Target: the ribosomal silencing factor RsfS from Coxiellaceae, MMSNALVKIIINTMRKHDGLRINNFNTTILSTLADYIIICSAVSERHASTLANKIVWQMKQCGTLCFSVEGNAKSGWILIDFLDIIVHIMLPDVRNFYNLEELWSM

Starting nanobody, the first reference, with residues numbered sequentially along the chain: QVQLQESGGGLVQAGGSLRLSCKASGIIFRIPLATWYRQAPGKERELVALIIANTLHKTVDSVKGRFTISRDNVQNTVYLEMNNLKPEDTAVYYCNAKTFERRRNYWGQGTQVTVSS

Computed backbone of the complex, before any changes:
Amino acid sequence: MMSNALVKIIINTMRKHDGLRINNFNTTILSTLADYIIICSAVSERHASTLANKIVWQMKQCGTLCFSVEGNAKSGWILIDFLDIIVHIMLPDVRNFYNLEELWSM
Amino acid sequence: QVQLQESGGGLVQAGGSLRLSCKASGIIFRIPLATWYRQAPGKERELVALIIANTLHKTVDSVKGRFTISRDNVQNTVYLEMNNLKPEDTAVYYCNAKTFERRRNYWGQGTQVTVSS
């Protein structure tokens, strides 16, 4: 399955489960392996865990297993590595503090 | 507490190569985001390269094709391979790490790179 189709599946899963401020970035010119970064906000630690679990499960149903899940809801930052696609789920205060989107657009 | 230590700087002639290292200590997990910045005398600090997770990395246009960022998760070390160095690359190079500790952002003290013509 093409990476852009998988990105759409992840974004739709985020929307379905009330993920906020959903953004995605095409990184094919920035990396030799990863094609996309997707980021959204969760309103609580439990919501962040739910989003992460739903995304991992939905991608598994599409035949794509994650390489790793890093961070945790308590830290306010969960990173799901699908190799071609990197997913960030962050609480709003953590997302605003690290401002990762600025780094990627530079 | 995490500490970052840069090394590998020095004096090199134009066209030469250096490998910078940024070793993290006091950490028990992989650093999700590491960046290299540089600051030349009288200039603002600027981003040079970043690495996210295992595979995603970026270098800025001014060093694209010459600099490569990489990591060794076993040694908790991030590298910057600098090839075909130019006098304008002369700067203090700093590494930065963002961790899965809520709102933590760590900086090294920097390593000097001087490129002579």

Every structure and every verdict on binding below was computed, and none was measured in the laboratory.

## Design 1: A53D/R102S

Two loops were edited. Ala53, in the nanobody's CDR2, lay against the target's Leu79. Arg102, in CDR3, formed salt bridges with the target's Glu45 and Asp93 and lay along Ser75 and Val94.

The double swap was predicted to impair binding, so the starting design remained the reference. Asp53 sat close to the target's Asp81, a like charge, while Ser102 kept only a backbone hydrogen bond to Tyr98. Nanobody Arg103 picked up a salt bridge with Asp93, which evidently did not compensate. Lost charge pairing at 102 and repulsion at 53 are both plausible causes, and they cannot be separated here.

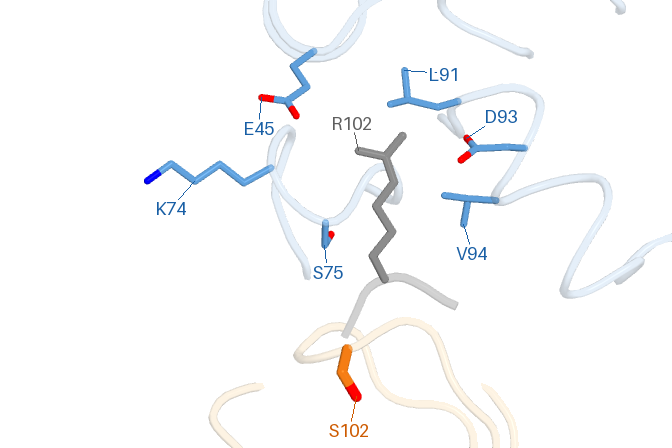
R102S in close-up, with the old side chain in gray, the new one in orange and target residues including Glu45, Ser75, Asp93 and Val94 in blue. Only one of the repeated predictions is pictured each time, with dashes for its possible hydrogen bonds; the discussion ignores those that don't recur across predictions.

## Design 2: K98G/N105Q

Both swaps fell in CDR3. Lys98 rested against the target's Trp77 and Tyr98, and Asn105 against Phe97.

By the model, this design was more likely to bind, and both swaps were carried into the new reference. Gly98 was left with only a slight touch on Tyr98, while Gln105 still covered Phe97. Nearby, nanobody Lys58 gained contact with Trp104 and Arg103 with Asp93, but Thr55 lost its backbone hydrogen bond to Ser31. The contacts do not clearly explain the gain.

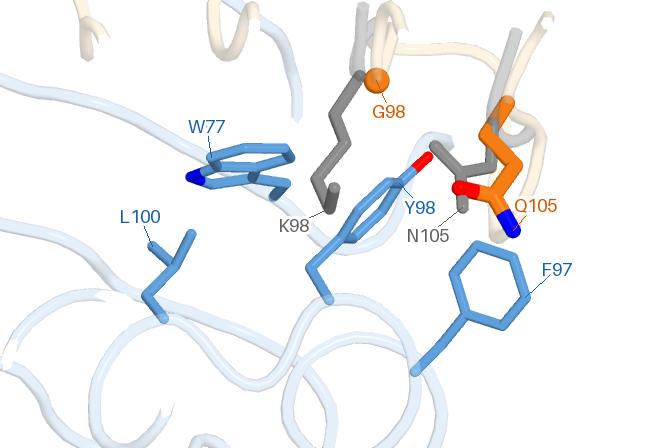
K98G and N105Q beside the target's Trp77, Phe97, Tyr98 and Leu100.

## Design 3: H57R/G98R/T99Y

His57, in CDR2, lightly touched the target's Leu30, Ser31, Thr32 and Trp104. In CDR3, Gly98 brushed Tyr98, and Thr99 made a backbone hydrogen bond to that same tyrosine.

Binding was predicted to be much worse, and the reference stayed put. The whole pose shifted. Arg98 did reach Phe97 and Tyr98, with a hydrogen bond to the backbone of Tyr98, but Tyr99 lost the backbone bond that Thr99 had made. The large Tyr99 may have been hard to fit where a small threonine had been, though three swaps came together.

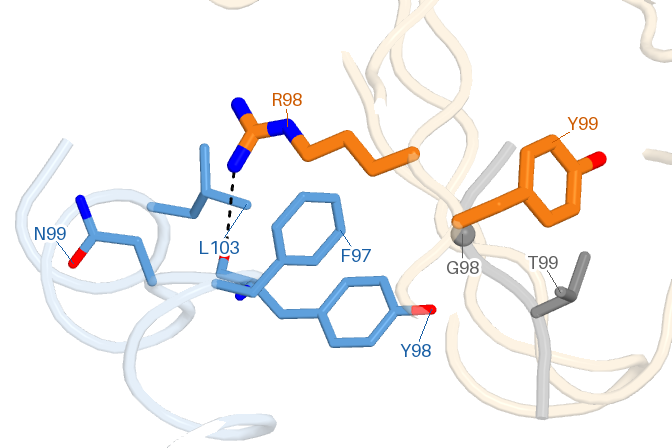
G98R and T99Y near the target's Phe97, Tyr98, Asn99 and Leu103.

## Design 4: R30Q/P32I/R103K

In CDR1, Arg30 held a salt bridge with the target's Glu70, and Pro32 covered Trp77. In CDR3, Arg103 paired with Asp93 and lay against Val94 and Phe97.

The model rated this design less likely to bind than the reference, which was kept. Gln30 still hydrogen-bonded to Glu70, Ile32 still covered Trp77, and Lys103 preserved the salt bridge with Asp93. Nanobody Ala53 lost its contact with Leu79. With so much retained, the contacts give no clear reason for the decline.

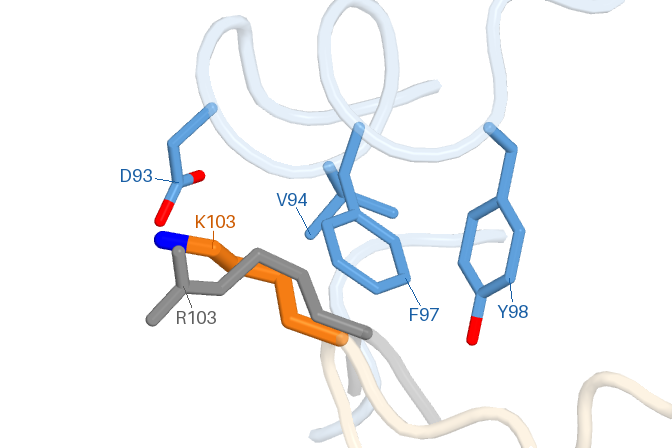
R103K beside the target's Asp93, Val94, Phe97 and Tyr98.

## Design 5: I52E/T99Y

Ile52, in CDR2, lay against the target's Trp104. Thr99, in CDR3, contributed its backbone hydrogen bond to Tyr98.

A large loss of binding was predicted, and neither swap was kept. The model did not settle on a reliable placement for the nanobody, so there are no new contacts to interpret. The result alone cannot say whether Glu52, Tyr99 or the pair was responsible.

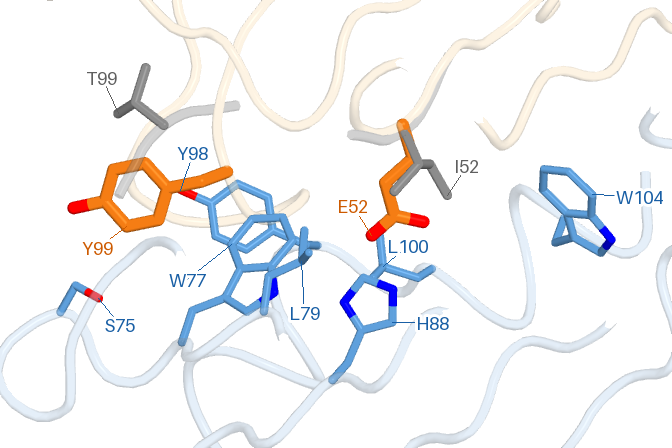
T99Y and I52E laid onto the earlier design's pose, near target residues including Trp77, His88, Tyr98 and Trp104.

## Design 6: K58A/G98R

Lys58, in CDR2, hydrogen-bonded to the backbone of the target's Trp104 and Met106 and rested on the Trp104 side chain. Gly98, in CDR3, only grazed Tyr98.

This pair was predicted to impair binding, leaving the reference as it was. Ala58 made only slight contact with Leu30 and Thr32. Arg98, by contrast, lay against Trp77 and Tyr98 and hydrogen-bonded to the backbone of Tyr98. The contacts show a trade, losses at 58 against gains at 98, but do not settle why the balance was unfavorable.

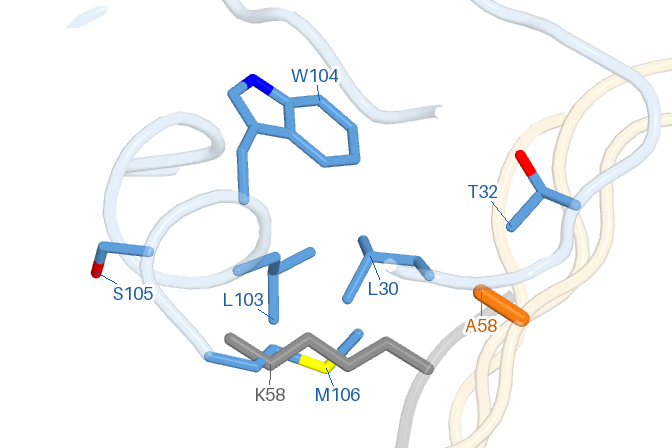
K58A near the target's Leu30, Thr32, Leu103, Trp104, Ser105 and Met106.

## Design 7: F100D/R103F

Phe100, in CDR3, filled a patch formed by the target's Glu70, Gly71, Trp77 and Leu79. Arg103, in the same loop, paired with Asp93 and covered Val94 and Phe97.

The design was less likely to bind, by the model, and was set aside. Asp100 left the patch and came only loosely near Asn72, Lys74 and Ser75. Phe103 kept its neighbors but could not form the salt bridge. The likely reason is the loss of an aromatic side chain from a largely apolar patch, of a charge pair, or of both.

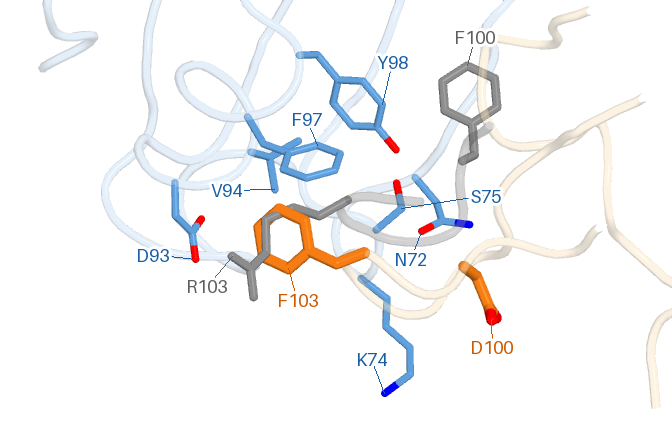
R103F and F100D with target residues including Lys74, Asp93, Val94 and Phe97.

## Design 8: R30Y/H57Y

Arg30, in CDR1, held its salt bridge with the target's Glu70. His57, in CDR2, lightly touched Leu30, Ser31, Thr32 and Trp104.

Predicted binding was essentially unchanged, and the reference was retained. Tyr30 still lay against Glu70 without the salt bridge, and Tyr57 only skimmed Leu30 and Ser31. Continued contact at 30 may have offset the lost charge pair, though a small effect at one position could also have hidden one at the other.

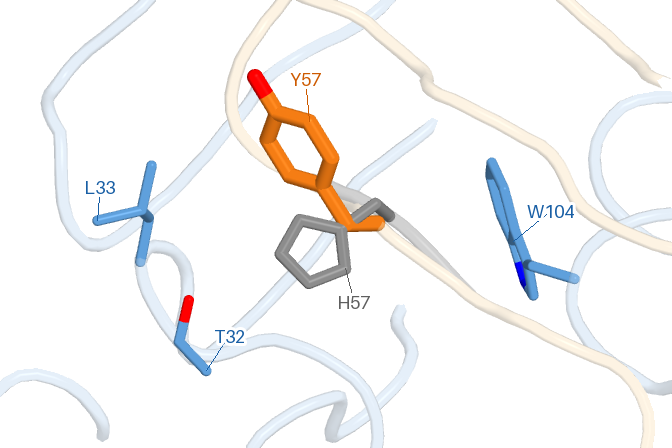
H57Y near the target's Thr32, Leu33 and Trp104.

## Design 9: T55D/L56F/K58L

All three swaps were in CDR2. Thr55 lay against the target's Leu33, Leu56 against Thr27, Ile37 and Trp104, and Lys58 hydrogen-bonded to the backbone of Trp104 and Met106.

The trio was predicted to weaken binding, and the reference did not change. Asp55 still faced Leu33, Phe56 exchanged Trp104 for Ile86, and Leu58 kept Trp104 but lost the hydrogen bonds. A charged aspartate against an apolar leucine is one plausible weakness, but the swaps were not tested apart.

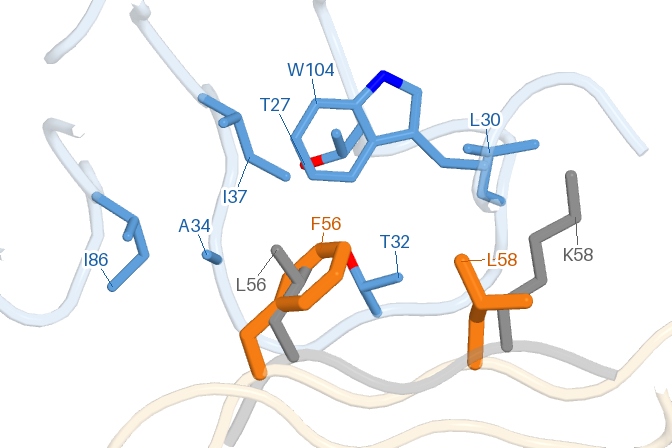
L56F and K58L among target residues including Thr27, Ile37, Ile86 and Trp104.

## Design 10: I52F/R104K/Q105T

Ile52, in CDR2, rested on the target's Trp104. In CDR3, Arg104 made a backbone hydrogen bond to Tyr98, and Gln105 covered Phe97.

The model expected far poorer binding, so none of the three was adopted. Phe52 touched His88, Leu100 and Trp104, Lys104 kept the backbone bond, and Thr105 reached both Phe97 and Tyr98. Yet nanobody Leu33 lost its contacts with Leu100 and Leu103. The larger Phe52 may have disturbed that neighboring packing, but the contacts do not account for so large a drop.

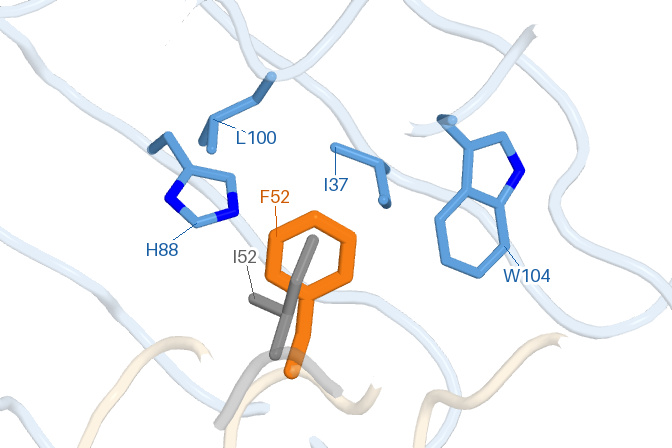
I52F beside the target's Ile37, His88, Leu100 and Trp104.

## Design 11: F29S/I52E

Phe29, in CDR1, had no steady contact with the target. Ile52, in CDR2, lay against Trp104.

This design was predicted to improve binding, and both swaps entered the reference. Ser29 also stayed clear of the target. Glu52 kept its contact with Trp104 and added hydrogen bonds to His88 and Trp104, which isoleucine's apolar side chain could not make. Those bonds probably helped, although a contribution from F29S cannot be excluded.

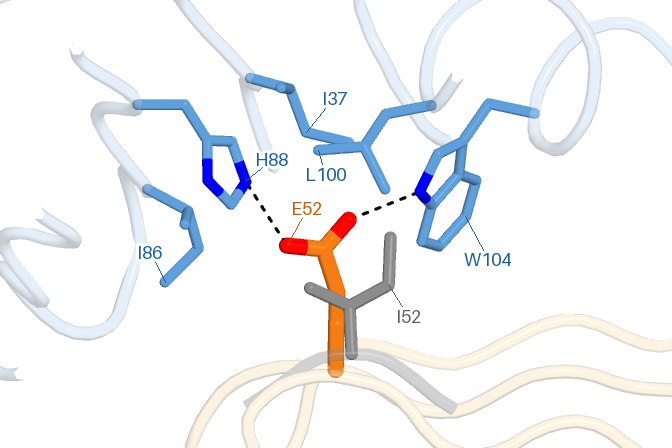
I52E near the target's Ile37, Ile86, His88, Leu100 and Trp104.

## Design 12: L33F/R102V

Leu33, in the nanobody's CDR1, sat against the target's Leu100 and Leu103. Arg102, in CDR3, held salt bridges with Glu45 and Asp93.

Binding was predicted to suffer, and the reference stood. Phe33 turned to Trp77, Tyr98 and Leu100, giving up Leu103. Val102 retained only a backbone hydrogen bond to Tyr98. An uncharged valine cannot pair with the two acids, a likely part of the loss.

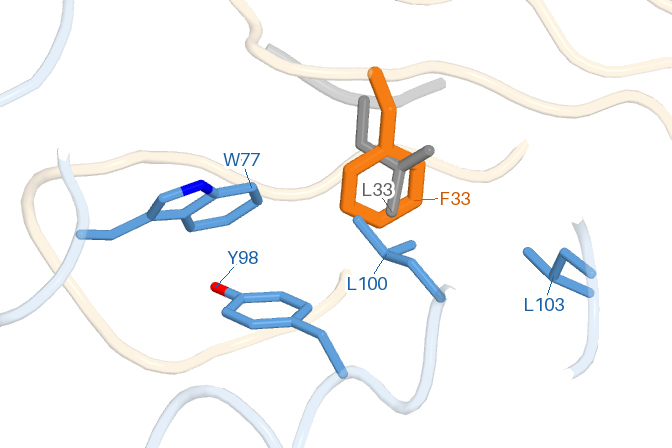
L33F with the target's Trp77, Tyr98, Leu100 and Leu103.

## Design 13: H57R/T99Y

His57, in CDR2, made slight contact with the target's Trp104. Thr99, in CDR3, supplied a backbone hydrogen bond to Tyr98.

A severe loss was predicted, and the pair was not carried forward. Arg57 touched Leu30, Ser31 and Leu33 only lightly. Tyr99 kept the backbone bond, so losing that bond cannot be the explanation here. The bulk of Tyr99 remains a suspect, but the contacts do not prove it.

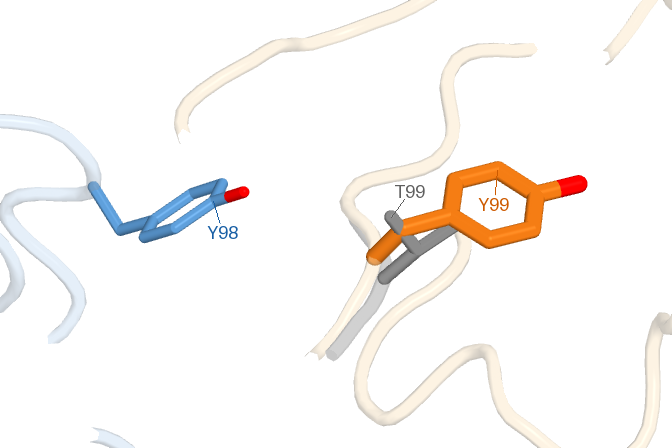
T99Y beside the target's Tyr98.

## Design 14: L33I/R102G

Leu33, in CDR1, bridged the target's Leu100 and Leu103, while Arg102, in CDR3, paired with Glu45 and Asp93.

By the model, the design was less likely to bind, and the reference held. Ile33 kept Leu100 but not Leu103. Gly102 made a backbone hydrogen bond to Tyr98 and, having no side chain, could not reach the acids. The missing charge pairs probably mattered, with the reduced contact at 33 a possible second cause.

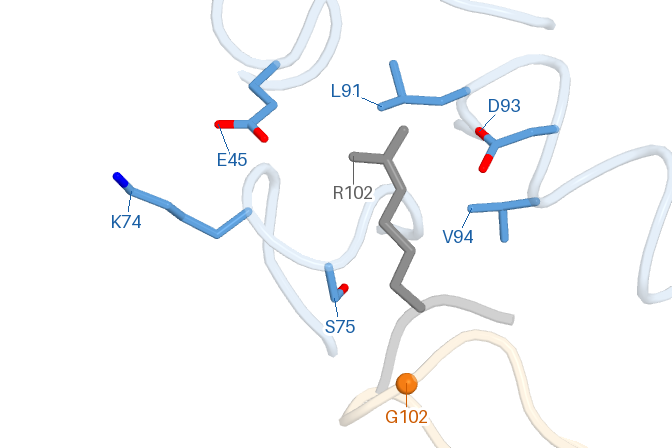
R102G near target residues including Glu45, Ser75, Asp93 and Val94.

## Design 15: H57R/K58A/G98R

In CDR2, His57 grazed the target's Trp104, and Lys58 hydrogen-bonded to the backbone of Trp104 and Met106. In CDR3, Gly98 brushed Tyr98.

The combination was predicted to bind better, and all three swaps joined the reference. Arg57 gained a backbone hydrogen bond to Ser31, Ala58 rested on Leu30, and Arg98 lay against Trp77 and Tyr98. K58A/G98R had fared worse in Design 6, before Ser29 and Glu52 were present and without Arg57. The benefit therefore seems to depend on context, and the contacts do not reveal which change tipped it.

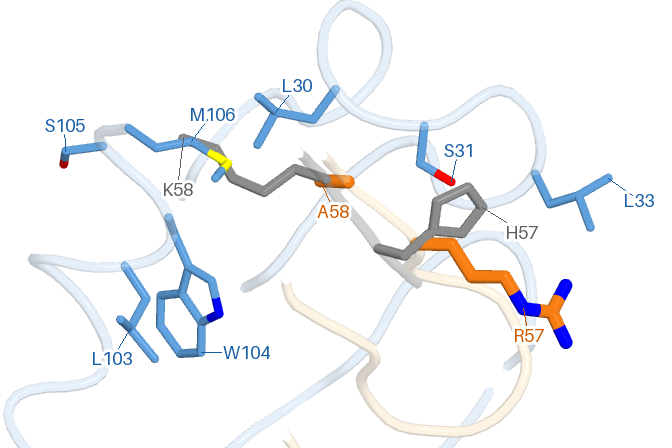
K58A and H57R around target residues including Leu30, Ser31, Trp104 and Met106.

## Design 16: L33V/L56N

Leu33, in CDR1, rested on the target's Leu100 and Leu103. Leu56, in CDR2, covered Thr27 and Ala34.

The model predicted a large loss of binding, and the reference was unchanged. Val33 touched Trp77 and Leu100 but not Leu103, and Asn56 kept only Ala34. Nearby hydrogen bonds from nanobody Asn54 to Asp81 and Thr55 to Ser31 also disappeared. Less apolar surface at both positions is a reasonable explanation.

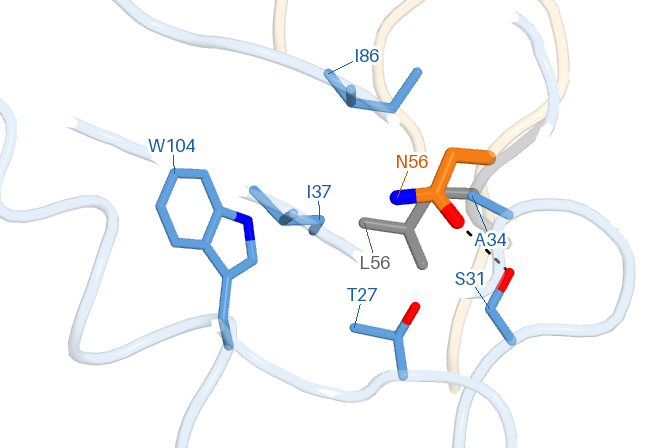
L56N near the target's Thr27, Ser31, Ala34, Ile37, Ile86 and Trp104.

## The best design and what this target wants

The best design was Design 15, which carries F29S/I52E/H57R/K58A/K98R/N105Q relative to the start and is predicted to bind far better: QVQLQESGGGLVQAGGSLRLSCKASGIISRIPLATWYRQAPGKERELVALIEANTLRATVDSVKGRFTISRDNVQNTVYLEMNNLKPEDTAVYYCNARTFERRRQYWGQGTQVTVSS

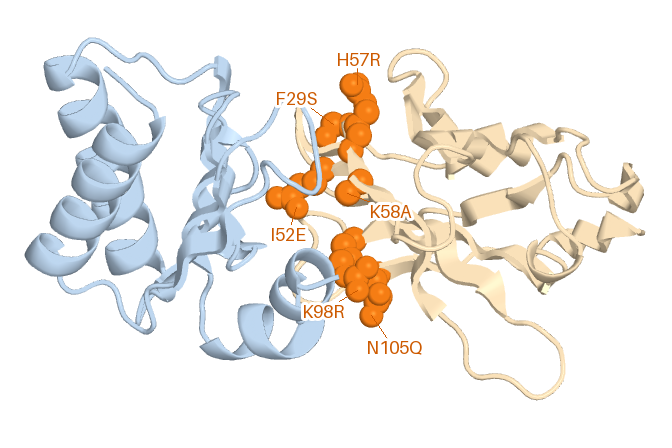
The whole final complex, with the target in pale blue, the nanobody in pale orange and the side chains that differ from the start as orange spheres.

The predictions favor a positively charged CDR3 against the target's acids. Arg102 should stay: serine, valine and glycine all lost its salt bridges with Glu45 and Asp93, and each design was worse, though always with a partner swap. Arg103 also faces Asp93, but even lysine, which kept that pairing, came in a weaker design.

Apolar contacts matter alongside charge. Phe100 suits the patch around Trp77 and Leu79, and an acid there is best avoided. Leucine is the safest choice at 33, facing Leu100 and Leu103, and at 56, near Thr27 and Ala34. Position 52 favors glutamate, which can hydrogen-bond to His88 and Trp104, over a larger aromatic.

Thr99 should remain small: tyrosine appeared in three designs, all predicted to be much worse. An acid at 53, near Asp81, is also a poor bet. Position 30 seems more tolerant, since tyrosine in place of arginine came with no predicted change. Arg57, Ala58 and Arg98 are best treated as a set, favored alongside Glu52 but not proven individually.